The target is the phosphorylation-site protein, or possibly one domain of it, of a phosphotransferase system HPr component from Oscillospiraceae. The site considered here spans helices, strands and loops.

Target sequence: MVTEYTAYKIRFTTVKEVQQFIRLANMVGYTIDLKQSHYCVNASSIVGIFALDLENEVIMFVPTEHEKNAEEMFAEFIIK

Starting antibody Fv: VH: EVQLVQSGAEVKKPGASVKVSCKASGYTFTSYLMHWVRQAPGQGLEWMGRIVIELDITNYAQKFQGRVTMTRDTSISTAYMELSRLRSDDTAVYYCARKRLQYWGQGTLVTVSS VL: QSVLTQPPSVSEAPRQRVTISCSGSSSDIDDVAVHWYQQLPGKAPKLLIYYNNRRPAGVSDRFSGSKSGTSASLAISGLQSEDEADYYCAAFLPYIVEKVFGGGTKLTVL

A model of the two together, with the target as the first chain:
């Protein structure tokens, strides 16, 4: 069975927001992936996240079964 | 008003080191990345690296790896770029910049001559 | 070789329109954002266009940007003598954590 993913555009304004995002990503019980260009990193990895261009938009992939939790937990980062 | 004020021009001999400072004001210094970019006379812009101020995480362009060190002192809102083992082709204007390179310092001319 | 290739110079008459190209040399540039900088003689660069086609506050709408695949363009309409400058495109390459500049284009208003 193929896991379905829901994509969200996210943005960070400050390094403090990035640190908060990482903390939340480590608190949820599911895997979050971030994609920018051809690159994909695990949202729980501080090394991985800072390899991205955090001054621009990033795509967050969440397992669809967790999308309601993700929309609540990550609301401040999601671009509507 | 965001300001990035850099240290003054320097003249160095080959083999020496230079440390350029960039004092920030008008924003929360630790909230943003700081980039360093240089420009040799009559040449284009060259990205040297960046520092995540809050976390002291640095990434350097491959060309400068092993010769450049980027640091900061958060108590005085100042970033530093140090370039070692200088050679004549390091003669350039060195800039600090932040926020997707929207805000730039005034530049620091470093001349390397025998 | 530069990852981003720009013509070394372009020229056009006052009040006309000019386009400056910026071409990526690999598919890595394909879906990254391209930014444009204006550098007047003796001045620090100024951000002109970010994220392909967005203008910061204070930048004239005579400046516009576009991107298609590995190619980006800066267009300047209503050319003025004050537009004589060097223009650089730039992109951030994720993972290797490098920002790259094109070689620059010198604009002359004839």
């Amino acid at each position: 069975m193929v896991t379905e993913y829901t994509a969200y555009k996210i943005r960070f304004t400050t390094v403090k927001e990035v640190q908060q995002f990482i903390r939340l990503a480590n608190m949820v019980g599911y895997t979050i992936d971030l994609k920018q260009s051809h690159y994909c990193v695990n949202a729980s990895s501080i090394v991985g996240i800072f390899a991205l261009d955090l001054e621009n938009e990033v795509i967050m992939f969440v397992p669809t079964e967790h999308e309601k939790n993700a929309e609540e937990m990550f609301a401040e980062f999601i671009i509507k | 008003e965001v300001q990035l004020v850099q240290s003054g021009a320097e003249v160095k001999k080959p083999g020496a080191s230079v440390k350029v400072s960039c004092k920030a004001s008008g924003y929360t210094f630790t909230s943003y990345l700081m980039h360093w970019v240089r420009q040799a006379p009559g040449q284009g812009l060259e990205w040297m690296g960046r520092i995540v101020i809050e976390l002291d995480i640095t990434n350097y362009a491959q060309k400068f790896q092993g010769r450049v060190t980027m640091t900061r002192d958060t108590s005085i809102s100042t970033a530093y770029m140090e370039l070692s083992r200088l050679r004549s082709d390091d003669t350039a204007v060195y800039y600090c910049a932040r926020k997707r390179l929207q805000y730039w310092g005034q530049g620091t001319l470093v001349t390397v001559s025998s | 070789q530069s990852v981003l290739t720009q013509p070394p110079s372009v020229s056009e008459a006052p009040r006309q329109r000019v386009t400056i190209s910026c071409s990526g040399s690999s598919s890595d540039i394909d879906d990254v954002a391209v930014h444009w900088y204006q550098q007047l003689p003796g001045k620090a660069p100024k951000l002109l266009i970010y994220y392909n086609n967005r203008r910061p506050a204070g930048v004239s709408d005579r400046f516009s940007g576009s991107k298609s695949g590995t190619s980006a363009s800066l267009a300047i309409s209503g050319l003025q003598s004050e537009d004589e400058a060097d223009y650089y495109c730039a992109a951030f390459l994720p993972y290797i954590v490098e920002k790259v500049f094109g070689g620059g284009t010198k604009l002359t208003v004839l």

The target's helices contribute V15, K16, Q19, F50 and A51, its strands Q36, Y39 and V41, and its loops T13, T14, S37, H38 and L52 through E57. Binder residues are marked HC (heavy chain) or LC (light chain) and numbered sequentially along each chain; unmarked residues are the target's. All structures and binding effects here are computed, and none is measured.

Q: The starting design has no reliable modelled pose. What do HC S31D and LC Y51R do?

A: The predicted effect is positive, and this design becomes the incumbent, the best so far and the base for further substitutions. HC D31 rests against T14, makes a backbone hydrogen bond with V15 and forms a salt bridge with K16. LC R51 sits near the like-charged R11, so the aspartate seems the likelier help, though neither is tested alone.

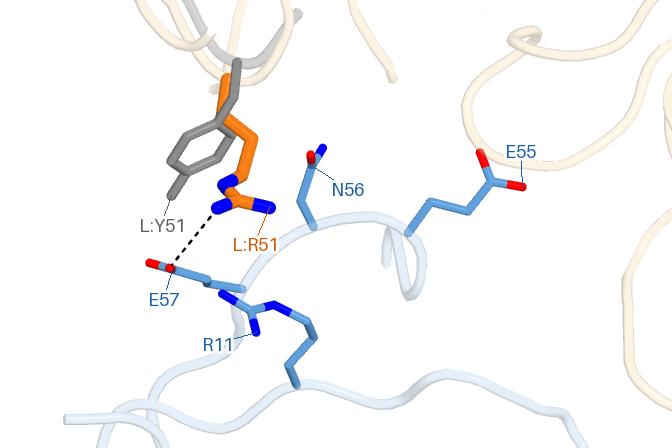
LC Y51R near target R11, E55, N56 and E57, with the old side chain gray, the new one orange and target residues blue. These views use one predicted model apiece and draw its polar contacts as dashes; the discussion ignores those that don't recur across predictions.

Q: What follows from HC Y32W with LC F92M?

A: The predicted effect is negative, so the incumbent stays. HC Y32 lies against T14, and LC F92 against L52 and D53. With both replaced, the binder has no dependable pose from which to assign blame.

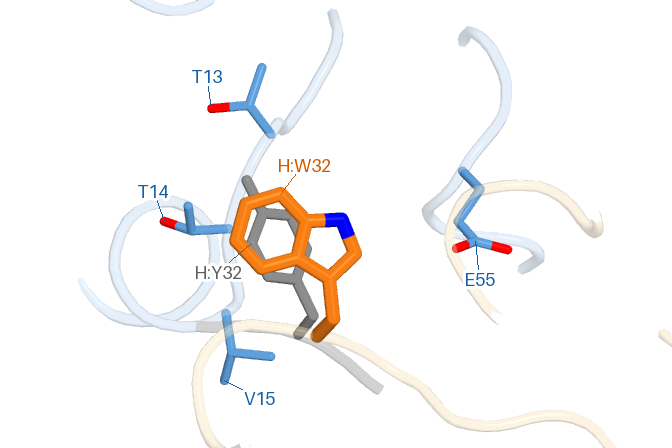
HC Y32W beside target T13, T14, V15 and E55.

Q: How do LC Y95D and LC V97W fare in CDR-L3?

A: Their predicted effect is strongly negative, and both are dropped. LC Y95 contacts Y39 and V41, while LC V97 covers A51. Charge and bulk may suit this nonpolar patch poorly, but the new design cannot be placed reliably.

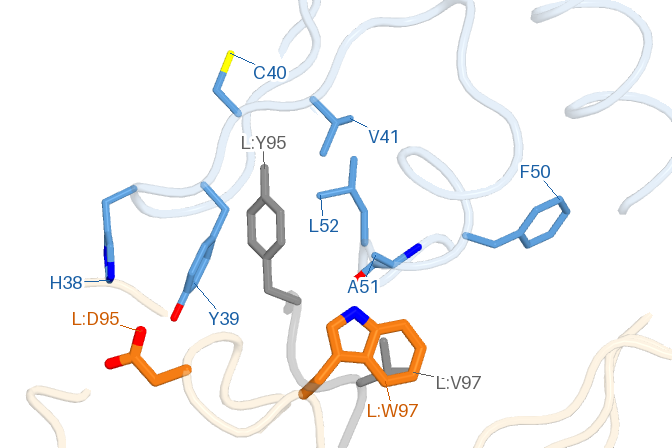
LC Y95D and LC V97W laid onto the earlier pose, near target Y39, V41 and A51.

Q: What if LC R51Y restores the tyrosine, alongside LC L93I?

A: With a positive predicted effect, this becomes the incumbent. LC Y51 meets N56 and E57, plausibly relieving repulsion from R11, and LC R54 gains a salt bridge to E57. LC I93 only grazes Y39, and HC Y32 loses its packing against T14.

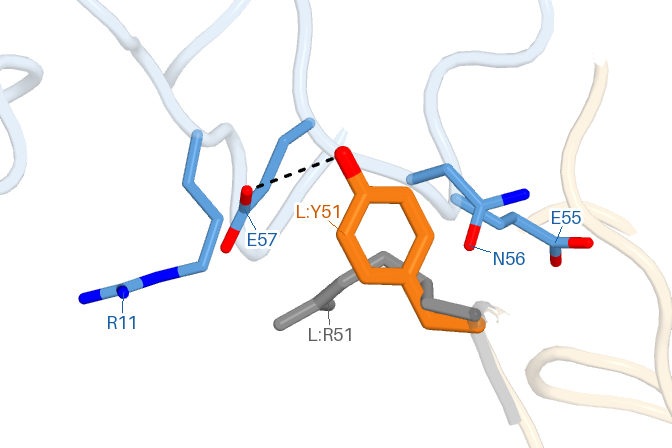
LC R51Y among target R11, E55, N56 and E57.

Q: What comes of HC E54L plus LC Y95I?

A: The predicted effect is positive, and both carry forward. In CDR-H2, HC L54 lies against K16 as well as V15, perhaps exploiting the lysine's hydrocarbon stem. LC I95 keeps the tyrosine's contact with Y39 and backbone bond to A51, so these do not require an aromatic ring.

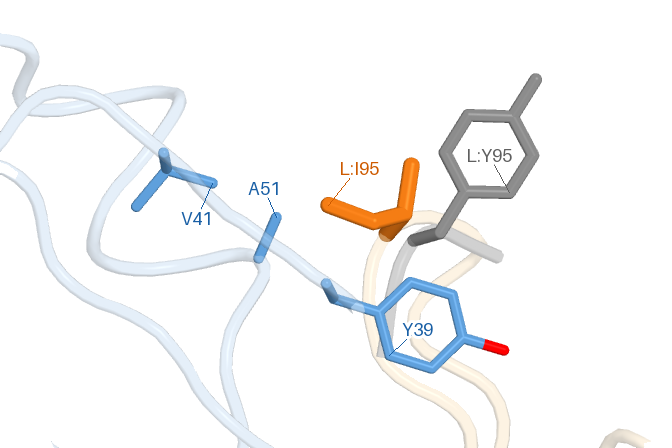
LC Y95I with target Y39, V41 and A51.

Q: How does a design with HC V52I, HC R100H and LC A33P compare?

A: It takes over as incumbent, with a positive predicted effect. HC I52 still covers V15 and F50, and LC P33 brushes N56. HC H100 keeps its packing and its own backbone bond to E55, though not the arginine's bond to that residue's backbone. LC Y51 gains a bond to the N56 backbone, while HC T30 and HC D31 lose their polar links to K16, and HC H35 its bond to E55. No single substitution can be credited.

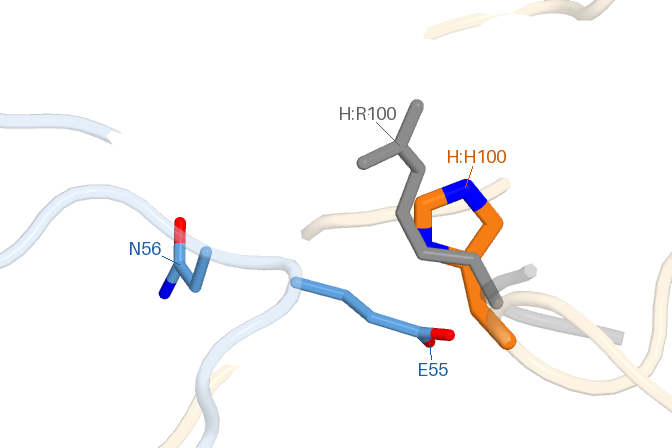
HC R100H next to target E55 and N56.

Q: What does HC D31P do in CDR-H1?

A: Its predicted effect is strongly negative, and the aspartate stays. Proline retains the contacts with T14 and V15, and others appear elsewhere, so contacts do not explain the result. Loss of charge or backbone flexibility may matter.

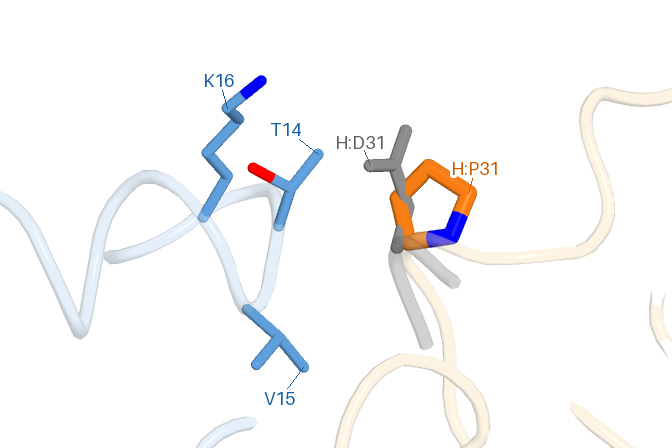
HC D31P beside target T14, V15 and K16.

Q: Does HC L55I make a difference?

A: The predicted effect is about neutral, and the incumbent is kept. Leucine reaches V15, Q19, I46 and F50, whereas isoleucine reaches only F50. The broader nonpolar contact apparently adds little here.

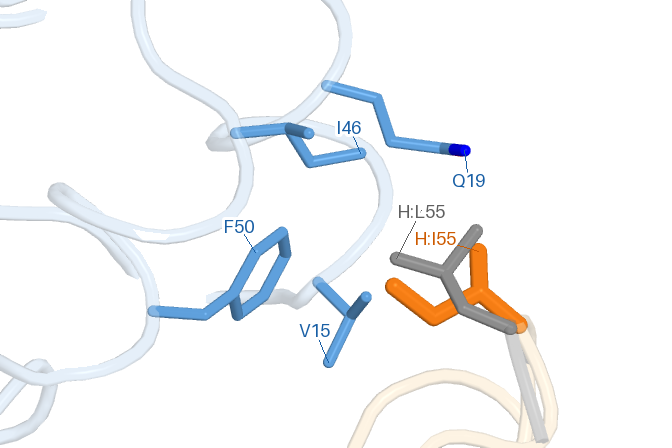
HC L55I with target V15, Q19, I46 and F50.

Q: What about HC Y32Q, HC I52Y and LC Y51H together?

A: The combination has a negative predicted effect and is set aside. HC Q32 bonds to the T13 backbone and HC Y52 extends to L54, but LC H51 only skims N56, where tyrosine lies against E55 and N56. That loss may outweigh the gains, though the substitutions cannot be separated.

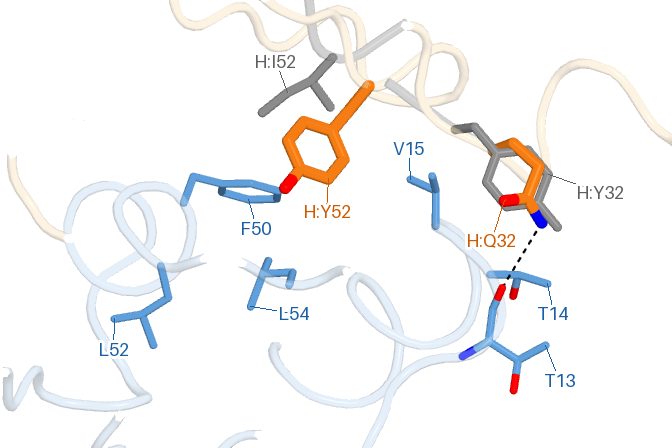
HC I52Y and HC Y32Q near target T13, V15, F50 and L54.

Q: How does HC L55Q fare?

A: The predicted effect is positive, giving a new incumbent. Glutamine keeps contact with V15, Q19 and F50 while hydrogen bonding to Q19 and the V15 backbone. Its amide probably suits the polar rim of this patch better than leucine or isoleucine does. HC I57 also meets F50, and LC R54 pairs with E57.

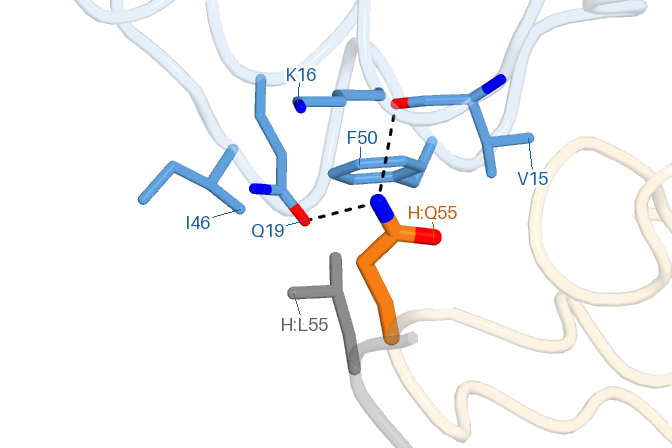
HC L55Q among target V15, K16, Q19, I46 and F50.

Q: What happens with HC H100Y in CDR-H3?

A: A strongly negative predicted effect leaves histidine in place. Tyrosine holds on to E55 and adds bonds to R11 and the E55 backbone, but HC Q55 loses its bond to Q19 and LC Y51 its bond to D53. The larger ring may disturb the fit elsewhere.

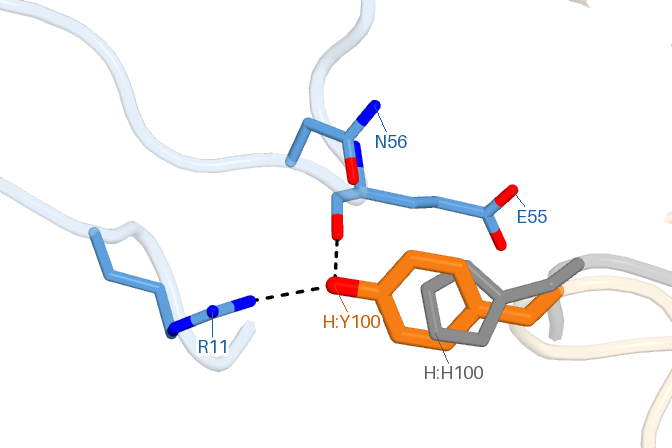
HC H100Y near target R11, E55 and N56.

Q: And HC H100V combined with LC D28Y?

A: The predicted effect is strongly negative, and neither is kept. HC V100 preserves the histidine's contacts with E55, whereas LC Y28 loses the aspartate's backbone bond to Y39 and finds no lasting partner. This points toward CDR-L1 without clearing the valine.

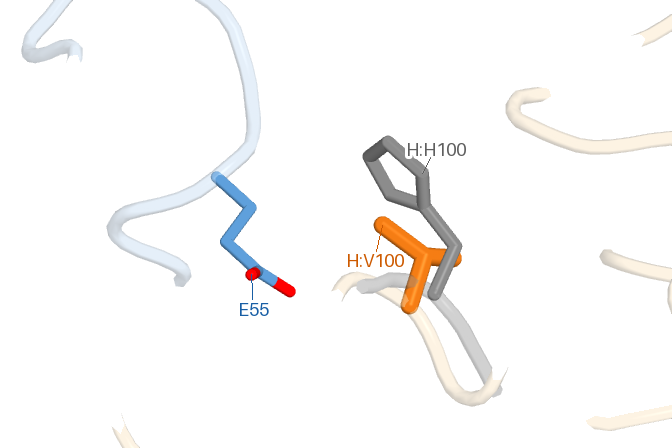
HC H100V beside target E55.

Q: What does LC Y51S do on its own?

A: The incumbent stays, since the predicted effect is negative. Tyrosine lies along E55 and N56, bonding to their backbones and to D53; serine bonds only to N56. HC H35 gains a bond to E55, but this apparently cannot replace the ring's reach and surface.

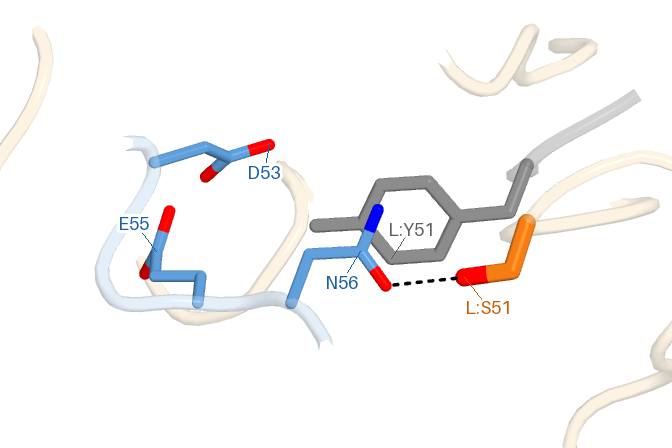
LC Y51S with target D53, E55 and N56.

Q: How do HC D31L and LC P94V affect the design?

A: They have a strongly negative predicted effect and are discarded. In the incumbent, HC D31 engages T14 and V15, and LC P94 nestles against Y39 and L52. The new design yields no trustworthy pose, so the cause remains open.

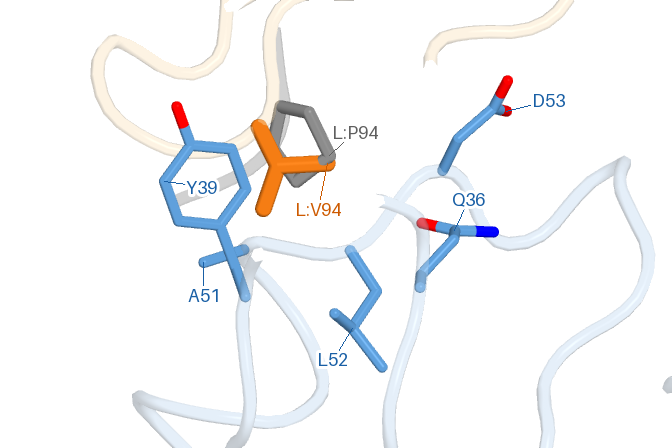
LC P94V near target Q36, Y39, A51, L52 and D53.

Q: What results from HC D31N together with LC D31N?

A: The predicted effect is negative, and both aspartates remain. HC N31 keeps its contacts. LC N31 retains the backbone bond to S37 but loses packing and hydrogen bonding with H38, which may prefer a carboxylate partner. HC Q55 also loses packing against Q19, and either substitution could contribute.

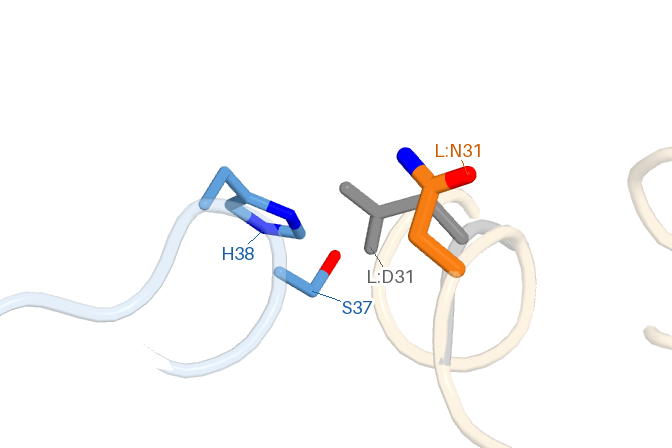
LC D31N beside target S37 and H38.

Q: What if HC Q55L is paired with LC D31G?

A: This design is not adopted, as its predicted effect is negative. HC L55 gives up the bonds to V15 and Q19, consistent with the earlier preference for glutamine. LC G31 loses H38 and scarcely reaches S37, so both sites plausibly suffer.

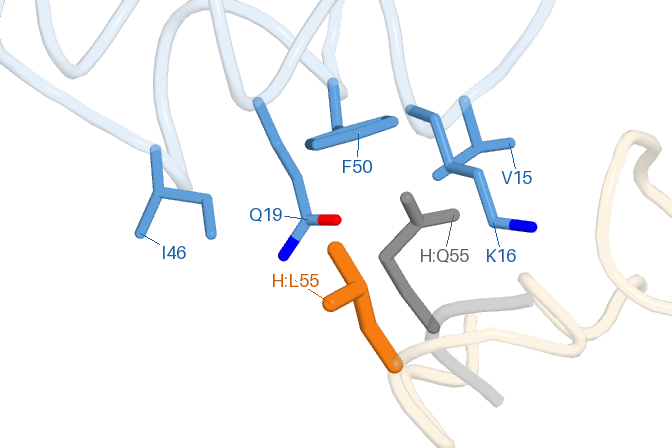
HC Q55L among target V15, K16, Q19, I46 and F50.

Q: What is the outcome of HC L33T with LC D28Y?

A: The predicted effect is strongly negative, and the incumbent stands. HC T33 loses the leucine's faint touch on V15, and LC Y28 again lacks the bond to Y39. The pose shifts, costing contacts with Q19, E55 and E57. Both designs containing LC D28Y fare badly, which implicates it without isolating it.

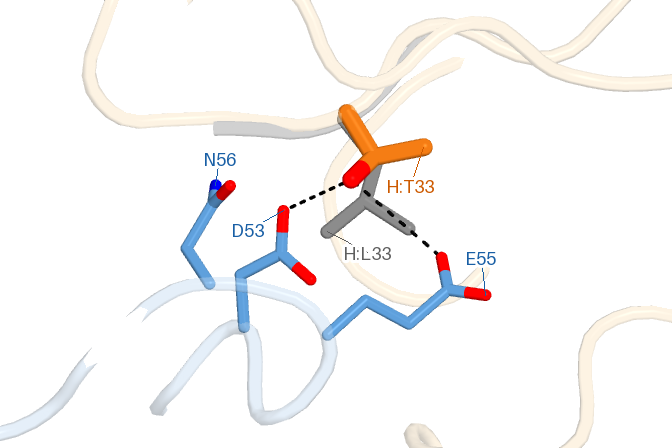
HC L33T with the old binder laid onto the new pose, near target D53, E55 and N56.

The best design overall is the one that introduces HC L55Q, with far better predicted binding than the start and a confidently modelled interface. It also carries HC S31D, HC V52I, HC E54L, HC R100H, LC A33P, LC L93I and LC Y95I.

Final sequence: VH: EVQLVQSGAEVKKPGASVKVSCKASGYTFTDYLMHWVRQAPGQGLEWMGRIIILQDITNYAQKFQGRVTMTRDTSISTAYMELSRLRSDDTAVYYCARKHLQYWGQGTLVTVSS VL: QSVLTQPPSVSEAPRQRVTISCSGSSSDIDDVPVHWYQQLPGKAPKLLIYYNNRRPAGVSDRFSGSKSGTSASLAISGLQSEDEADYYCAAFIPIIVEKVFGGGTKLTVL

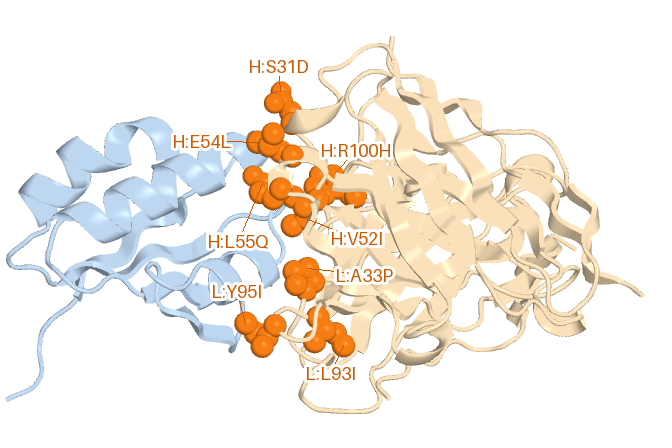
The whole final complex, with the target pale blue, the binder pale orange and side chains that differ from the start as orange spheres.

Against this target, the predictions favor nonpolar packing bordered by well-placed polar groups. Around V15, K16 and F50, they favor aliphatic HC I52, HC L54 and HC I57, with an amide at HC 55 to reach Q19 and aspartate at HC 31 beside T14. Across Y39, A51 and L52, nonpolar LC F92, LC P94, LC I95 and LC V97 carry the interface. The loop from D53 to E57 is best served by tyrosine at LC 51, histidine at HC 100 and the positive charge of LC R54, while LC D28 and LC D31 hold S37 through Y39.

The predictions disfavor proline at HC 31, tyrosine at HC 100 and serine at LC 51. Less certainly, because the evidence comes from combined substitutions, they disfavor replacing LC D28 or LC D31 and putting charge or bulk into the CDR-L3 patch. Added local contacts do not by themselves ensure better predicted binding.